Biochemist: The target is a carrier domain-containing protein from Pseudomonadota.

Target sequence: MEPSVHAVQTLDSETLNRWILVYLATIIGEPTDSLDASDLLSEYDLDSIDAVTMAIELQNTFKLRVHPETFMRRTESVYDVVARLV

Starting nanobody, numbered sequentially along the chain: EVQLVESGGGVVQPGGSLRLSCAASGSIDGLDFMAWYRQAPGKQRELVALIFSDGRTDSADSVKGRFTISRVNAKDTVYLQMNSLRPEDTALYYCYMYLSDDDGSKQYWGQGTLVTVSS

Predicted complex (target, then binder):
Amino acid sequence: MEPSVHAVQTLDSETLNRWILVYLATIIGEPTDSLDASDLLSEYDLDSIDAVTMAIELQNTFKLRVHPETFMRRTESVYDVVARLV
Amino acid sequence: EVQLVESGGGVVQPGGSLRLSCAASGSIDGLDFMAWYRQAPGKQRELVALIFSDGRTDSADSVKGRFTISRVNAKDTVYLQMNSLRPEDTALYYCYMYLSDDDGSKQYWGQGTLVTVSS
Repeated sequence: MEPSVHAVQTLDSETLNRWILVYLATIIGEPTDSLDASDLLSEYDLDSIDAVTMAIELQNTFKLRVHPETFMRRTESVYDVVARLV
Repeated sequence: EVQLVESGGGVVQPGGSLRLSCAASGSIDGLDFMAWYRQAPGKQRELVALIFSDGRTDSADSVKGRFTISRVNAKDTVYLQMNSLRPEDTALYYCYMYLSDDDGSKQYWGQGTLVTVSS
């Protein structure tokens, strides 16, 4: 999605955290500022379609390797996911 | 290298049925996930049905009860049974497979098979 005529994109934890929180907020219908990256993923009550869709979108957006079940792991937070990706 | 070949698309009337097939060629050791996506003209591609290696399945609300994903365990083939088809199901349907093991992960997309639902 990034126009990349001349810019080098730098991937960092803050960019990934923000993207994921914005996506989650859209799915659950909450303001992004009400979400905390330290909350467990299980608290969002994502169905598998939403979770897998988000994982594939993340992979394609940032050219990362993201397992389709990444956002279905009940004992992880957004921080935990991002730590494995950077 | 894995190549995915879809088949089974075509033109049907509303209320009709189609069965899509996706066959993988090559080695698919480490298969974790298979899915069907669709993309209607002017719309974003959307996930419609999924099946994990342990047999769990799910489908999007828009097709729930009408579309069923399945897999034959002895084959590297996934199916999408589409019943009670509606004009809004008209789209290019893509097979997707995700493979991972200790050496890395790979995703594969098919070229798509067209489903047209019209009177």

Structural biologist: Every structure and outcome here comes from computational prediction, not from measurement.

Biochemist: What does Asp58Tyr do in the nanobody's CDR2?

Structural biologist: Predicted affinity decreases. Asp58 hydrogen-bonds to the target's Ser48 and touches Ile49. The mutant has no reliable placement, so I can only infer that a bulky ring suits this spot less than a short polar group.

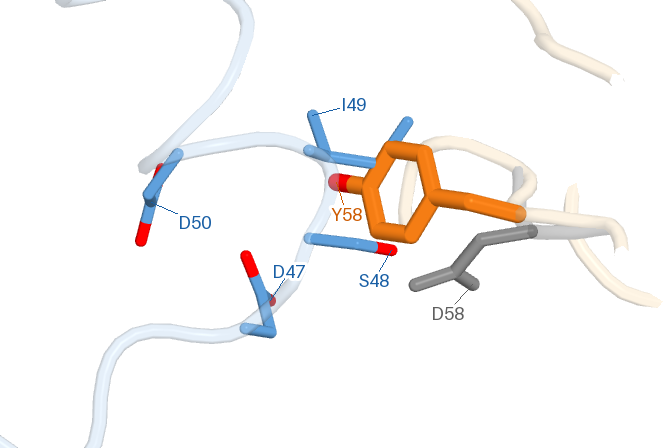
Asp58Tyr, overlaid on the parent pose near target residues Asp47 to Asp50, with the old side chain gray, the new one orange and the target's residues blue. Here and below, any dashes link polar atoms that lie close in one sampled model; the text counts only contacts that most of the models share.

Biochemist: And Tyr96Trp, in CDR3?

Structural biologist: The prediction is essentially unchanged. Either ring rests against the target's Ile56. Contacts shift elsewhere, including loss of the hydrogen bond from the binder's Asp32 to the target's His67, for no net benefit.

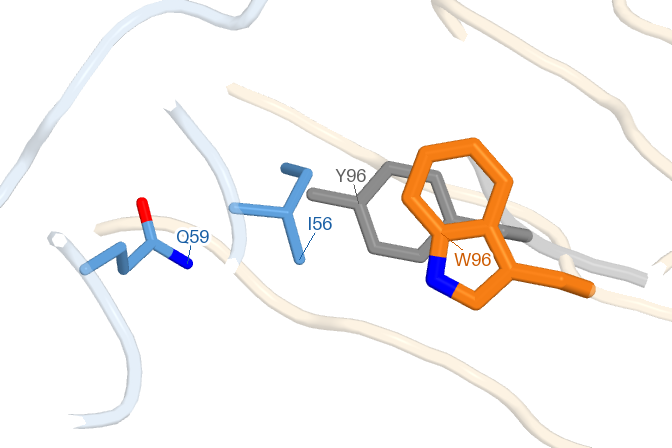
Tyr96Trp beside target residues Ile56 and Gln59.

Biochemist: How about Asp58Phe/Tyr98Trp/Ser100Gly?

Structural biologist: It comes out far behind in the prediction, with no dependable binding pose. In the parent sequence, CDR3's Tyr98 lies against the target loop from Val66 to Pro68, while Ser100 grazes His67. Another ring at 58 is suspect, but the substitutions cannot be separated here.

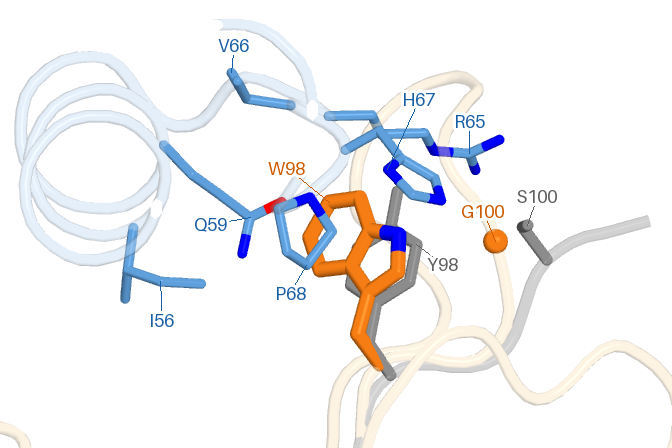
Tyr98Trp and Ser100Gly, overlaid on the parent pose near target residues Gln59 and Arg65 to Pro68.

Biochemist: What happens with Leu50Trp/Ser100Lys?

Structural biologist: This mutant is predicted to bind much more weakly, and its placement is uncertain. CDR2's Leu50 normally nestles against the target helix at Ser48, Ile49 and Val52. Tryptophan may crowd that patch, though lysine near the target's His67 could also contribute.

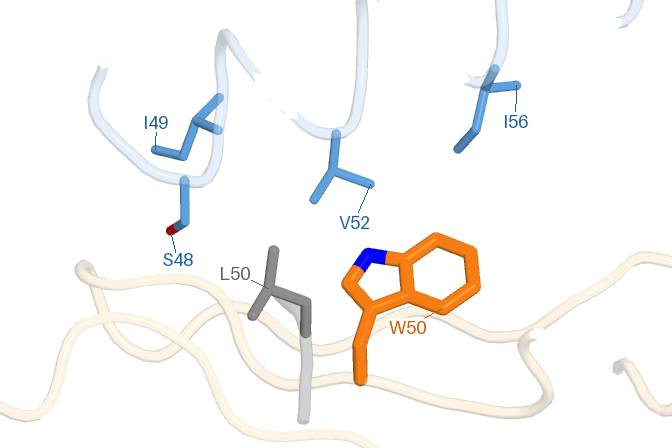
Leu50Trp near target residues Ser48, Ile49, Val52 and Ile56.

Biochemist: Back at 96, what about Tyr96Val?

Structural biologist: It comes out behind in the prediction. Valine makes no lasting target contact, apparently being too short to reach Ile56 as the rings do. The binder's Tyr98 picks up that contact, but its Gln107 loses a hydrogen bond to the target's Gln59.

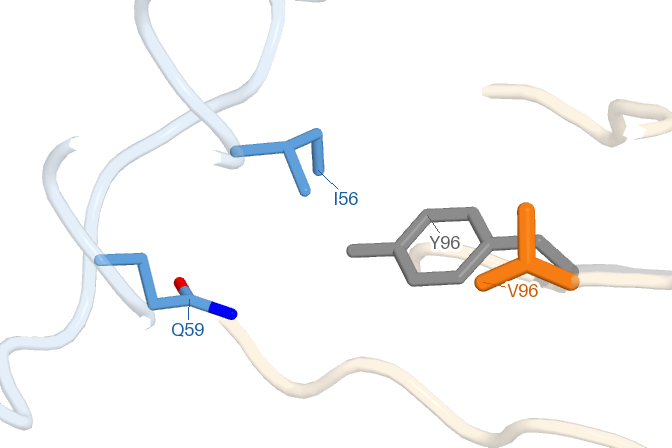
Tyr96Val near target residues Ile56 and Gln59.

Biochemist: And Ser59Asn, in CDR2?

Structural biologist: Predicted affinity holds steady. Both small polar residues only brush the target's Ile49, so little seems at stake.

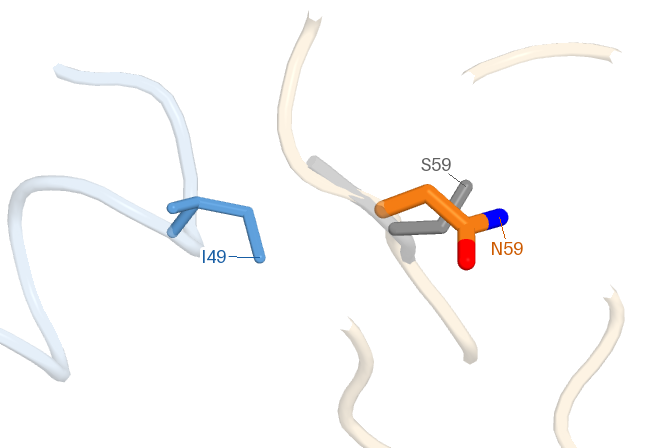
Ser59Asn beside the target's Ile49.

Biochemist: What does Tyr98Leu/Ser105Tyr give?

Structural biologist: It finishes about level in the prediction. Leu98 keeps the target's Pro68 but gives up Val66 and His67. Meanwhile Tyr105, replacing a serine that skims the target's Arg65, covers Gln59 and Arg65 through His67. One ring may compensate for the other. The starting nanobody remains the parent sequence.

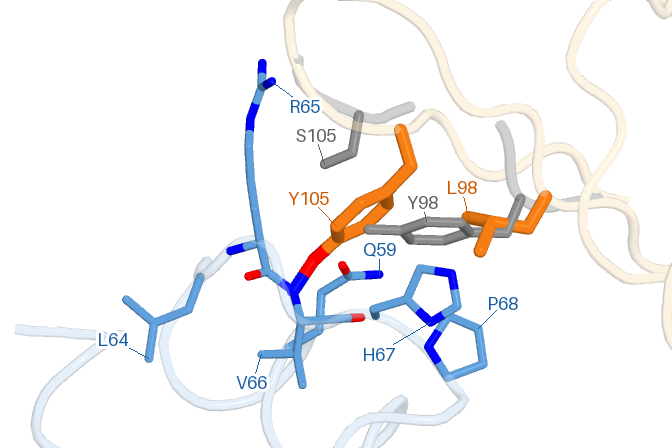
Ser105Tyr and Tyr98Leu along target residues Gln59 and Leu64 to Pro68.

Biochemist: What about Tyr98Trp alone?

Structural biologist: It is predicted to bind more tightly and becomes the parent sequence. Tryptophan retains the target's His67 and Pro68, reaches Arg65 in place of Val66, and hydrogen-bonds to Gln59. A broad ring with an NH donor seems well suited to this partly polar surface. The earlier triple mutant's setback therefore probably involves its other substitutions.

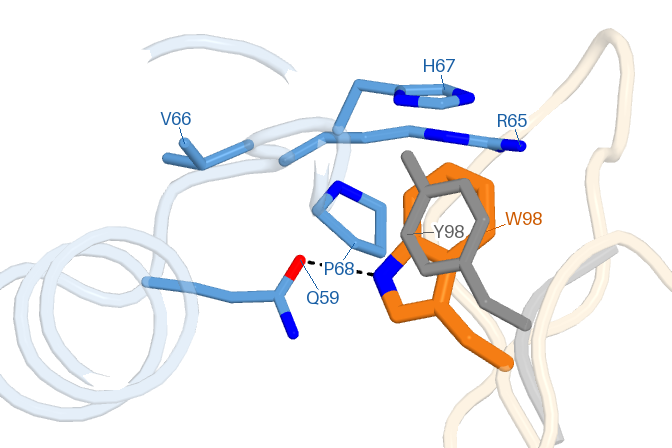
Tyr98Trp against target residues Gln59 and Arg65 to Pro68.

Biochemist: Next is Arg56Pro/Asp101Ser/Gln107Met.

Structural biologist: Predicted affinity decreases sharply. Proline removes CDR2's salt bridge to the target's Glu69. Methionine touches the target's Gln59 but forfeits glutamine's hydrogen bonds to Gln59 and Asn60, and Ser101 loses aspartate's faint contact with Arg65. The missing polar interactions plausibly matter, as might proline's backbone constraint.

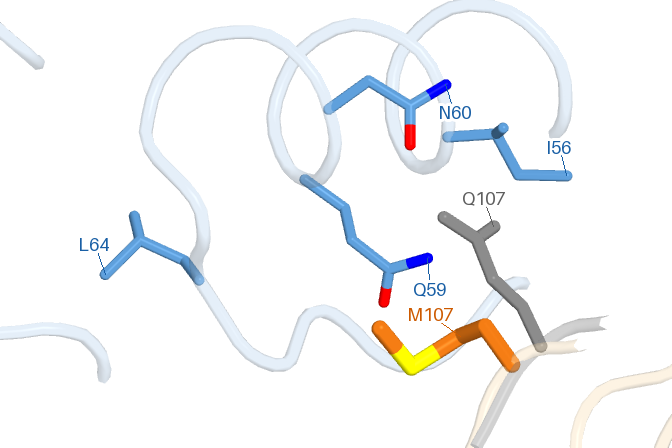
Gln107Met near target residues Ile56, Gln59, Asn60 and Leu64.

Biochemist: How does Leu50Asp fare?

Structural biologist: The mutant is predicted to bind more weakly. Leucine sits against the target's Ile49 and Val52, which aspartate hardly reaches. A carboxylate is probably a poor partner for these hydrophobic side chains.

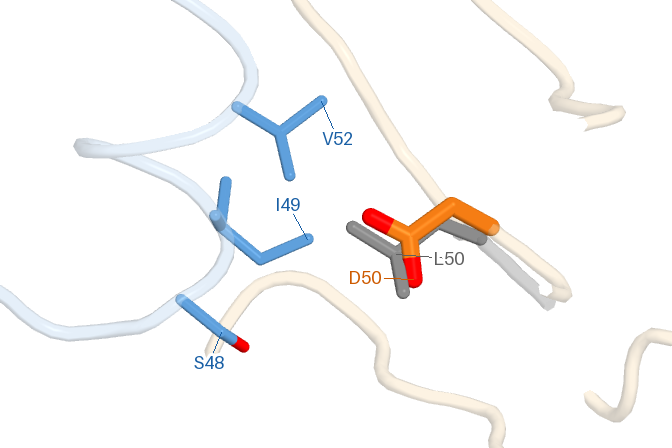
Leu50Asp facing target residues Ser48, Ile49 and Val52.

Biochemist: And Asp103Glu/Lys106Tyr, in CDR3?

Structural biologist: It comes out ahead in the prediction, giving a new parent sequence. Neither old residue holds a steady target contact. Now Tyr106 leans on the target's Arg65 and Glu103 grazes it. An aromatic ring and an acid both suit arginine, so either may help. Elsewhere, the binder's Ser53 hydrogen-bonds to the target's Glu69 as the Arg56 salt bridge disappears.

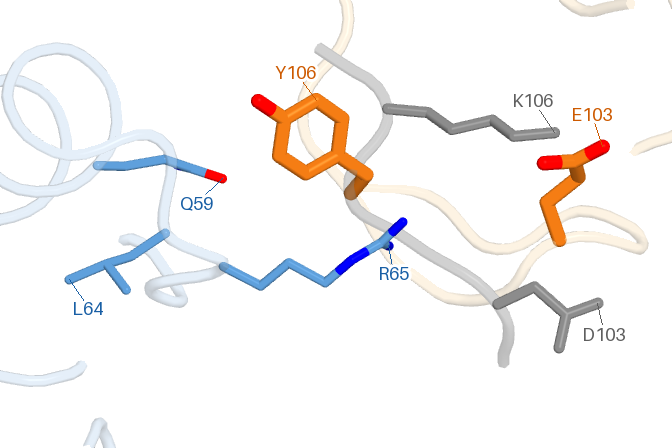
Lys106Tyr and Asp103Glu near target residues Gln59, Leu64 and Arg65.

Biochemist: What follows from Phe33Leu/Gly104Glu/Ser105Asn?

Structural biologist: Predicted affinity increases, and this becomes the parent sequence. The contacts don't readily explain it. In CDR1, Leu33 keeps the target's Pro68 but drops Val52 and Glu69. Positions 104 and 105 lose their contacts with the target's Arg65, including a backbone hydrogen bond. CDR2 does resettle: Phe52 regains the target's Val52, Asp58 regains Ile49, and the Arg56 salt bridge replaces Ser53's bonds to Glu69.

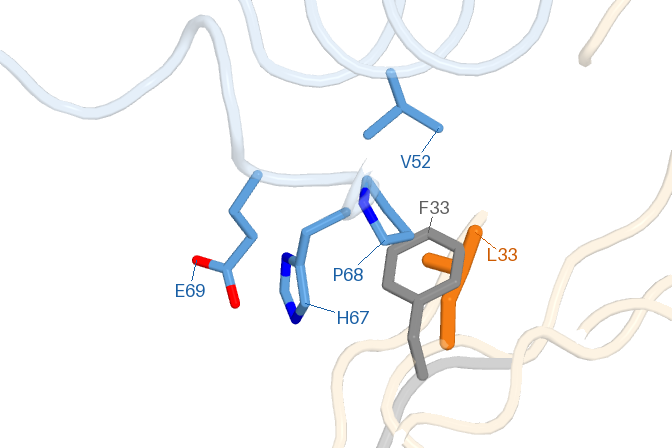
Phe33Leu near target residues Val52 and His67 to Glu69.

Biochemist: What about Asp58Thr/Trp98His?

Structural biologist: It falls far behind in the prediction. Thr58 keeps the target's Ile49 but loses Ser48. His98 preserves the hydrogen bonds that tryptophan now makes to the target's Gln59 and Val66 backbone, yet of the packing from Arg65 to Pro68, only Pro68 remains. Hydrogen bonds alone may not suffice, although both substitutions could contribute.

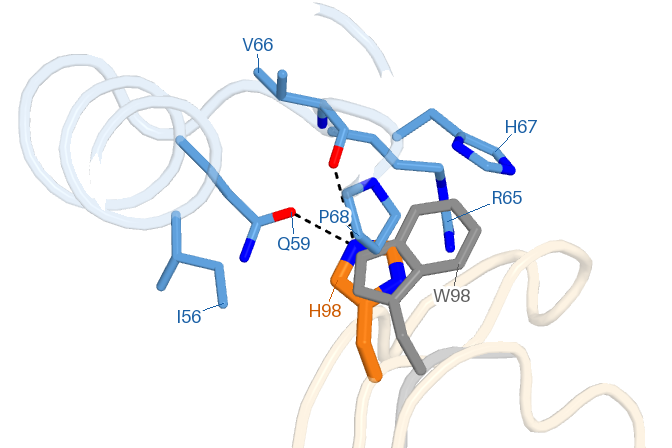
Trp98His near target residues Gln59 and Arg65 to Pro68.

Biochemist: And Asp58Arg/Trp98Gln?

Structural biologist: Much weaker binding is predicted. Arg58 hydrogen-bonds to the target's Ser48 but leaves Ile49. Gln98 touches only the target's Pro68, without tryptophan's hydrogen bonds. Reduced loop coverage is again a plausible cause, entangled with the change at 58.

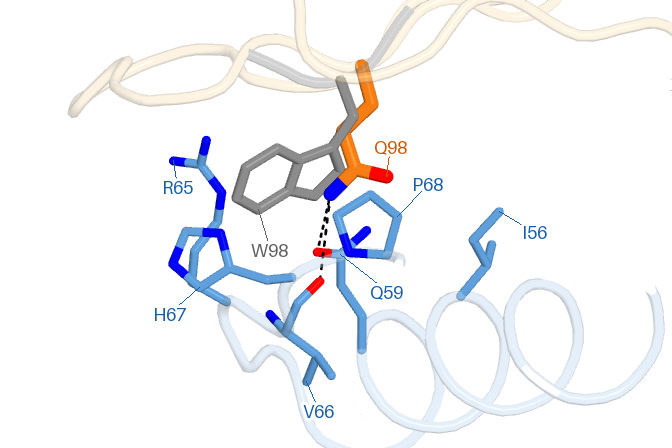
Trp98Gln near target residues Gln59 and Arg65 to Pro68.

Biochemist: How does Phe52Trp/Tyr96Phe compare?

Structural biologist: Predicted affinity decreases. Trp52 still meets the target's Val52, Glu69 and Met72, trading Ser48 for Pro68. Phe96 keeps the target's Ile56 but lacks the hydroxyl through which tyrosine now bonds to Gln59. The binder's Trp98 and Tyr106 also lose hydrogen bonds, suggesting that one or both substitutions unsettle CDR3.

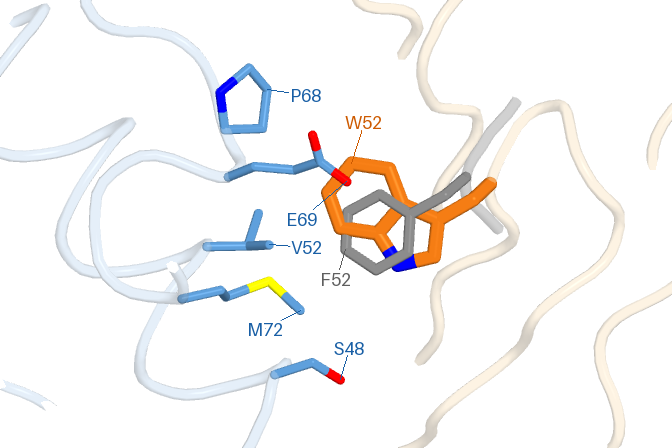
Phe52Trp among target residues Ser48, Val52, Pro68, Glu69 and Met72.

Biochemist: And Tyr96Leu/Trp98Val/Gln107Ser?

Structural biologist: This mutant comes out behind in the prediction. Leu96 retains the target's Ile56, Val98 holds only Pro68, and Ser107 scarcely reaches Gln59. All three lose their hydrogen bonds to the target's Gln59, which a new salt bridge between the binder's Arg45 and the target's Glu57 apparently cannot offset.

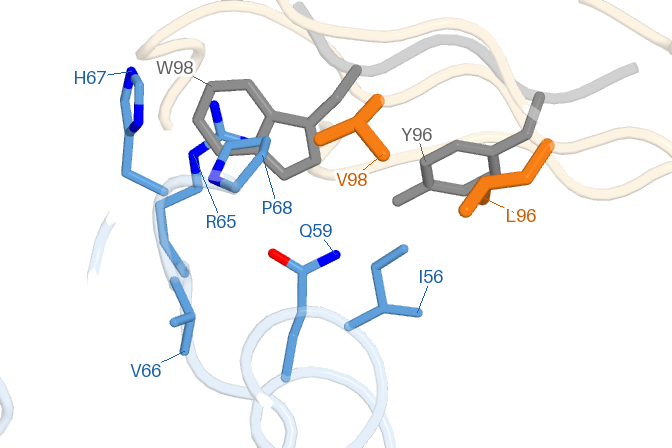
Trp98Val and Tyr96Leu near target residues Ile56, Gln59 and Arg65 to Pro68.

Biochemist: Which design is best overall?

Structural biologist: The one carrying Phe33Leu/Tyr98Trp/Asp103Glu/Gly104Glu/Ser105Asn/Lys106Tyr. It comes out far ahead of the start in the prediction, with a confidently modelled interface.

Final sequence: EVQLVESGGGVVQPGGSLRLSCAASGSIDGLDLMAWYRQAPGKQRELVALIFSDGRTDSADSVKGRFTISRVNAKDTVYLQMNSLRPEDTALYYCYMWLSDDEENYQYWGQGTLVTVSS

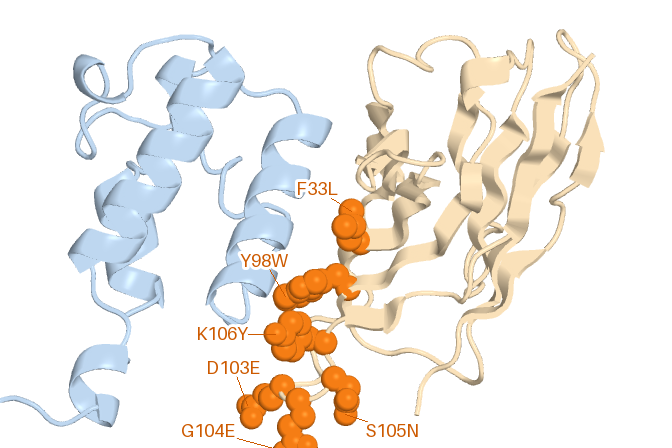
The final complex, with the target pale blue, the binder pale orange and the side chains that differ from the start as orange spheres.

Biochemist: So what does this target want from a binder?

Structural biologist: The predictions favor hydrophobic cover for the target's Ile49 and Val52, supplied by the binder's Leu47, Leu50 and Phe52, with Asp58 alongside. Along the target loop from Leu64 to Pro68, they favor broad rings that also hydrogen-bond: Trp98, the only substitution to help on its own, and probably Tyr106. A large aromatic at 96 covers the target's Ile56, and Tyr96, Trp98 and Gln107 converge on its Gln59. The binder's Asp32 and Arg56 supply polar partners for the target's His67 and Glu69.

The predictions argue against aspartate at 50, tyrosine at 58 and valine at 96. Mutants that shrink Trp98 or replace Gln107 also fall behind, though always with other substitutions present, so those warnings are less certain.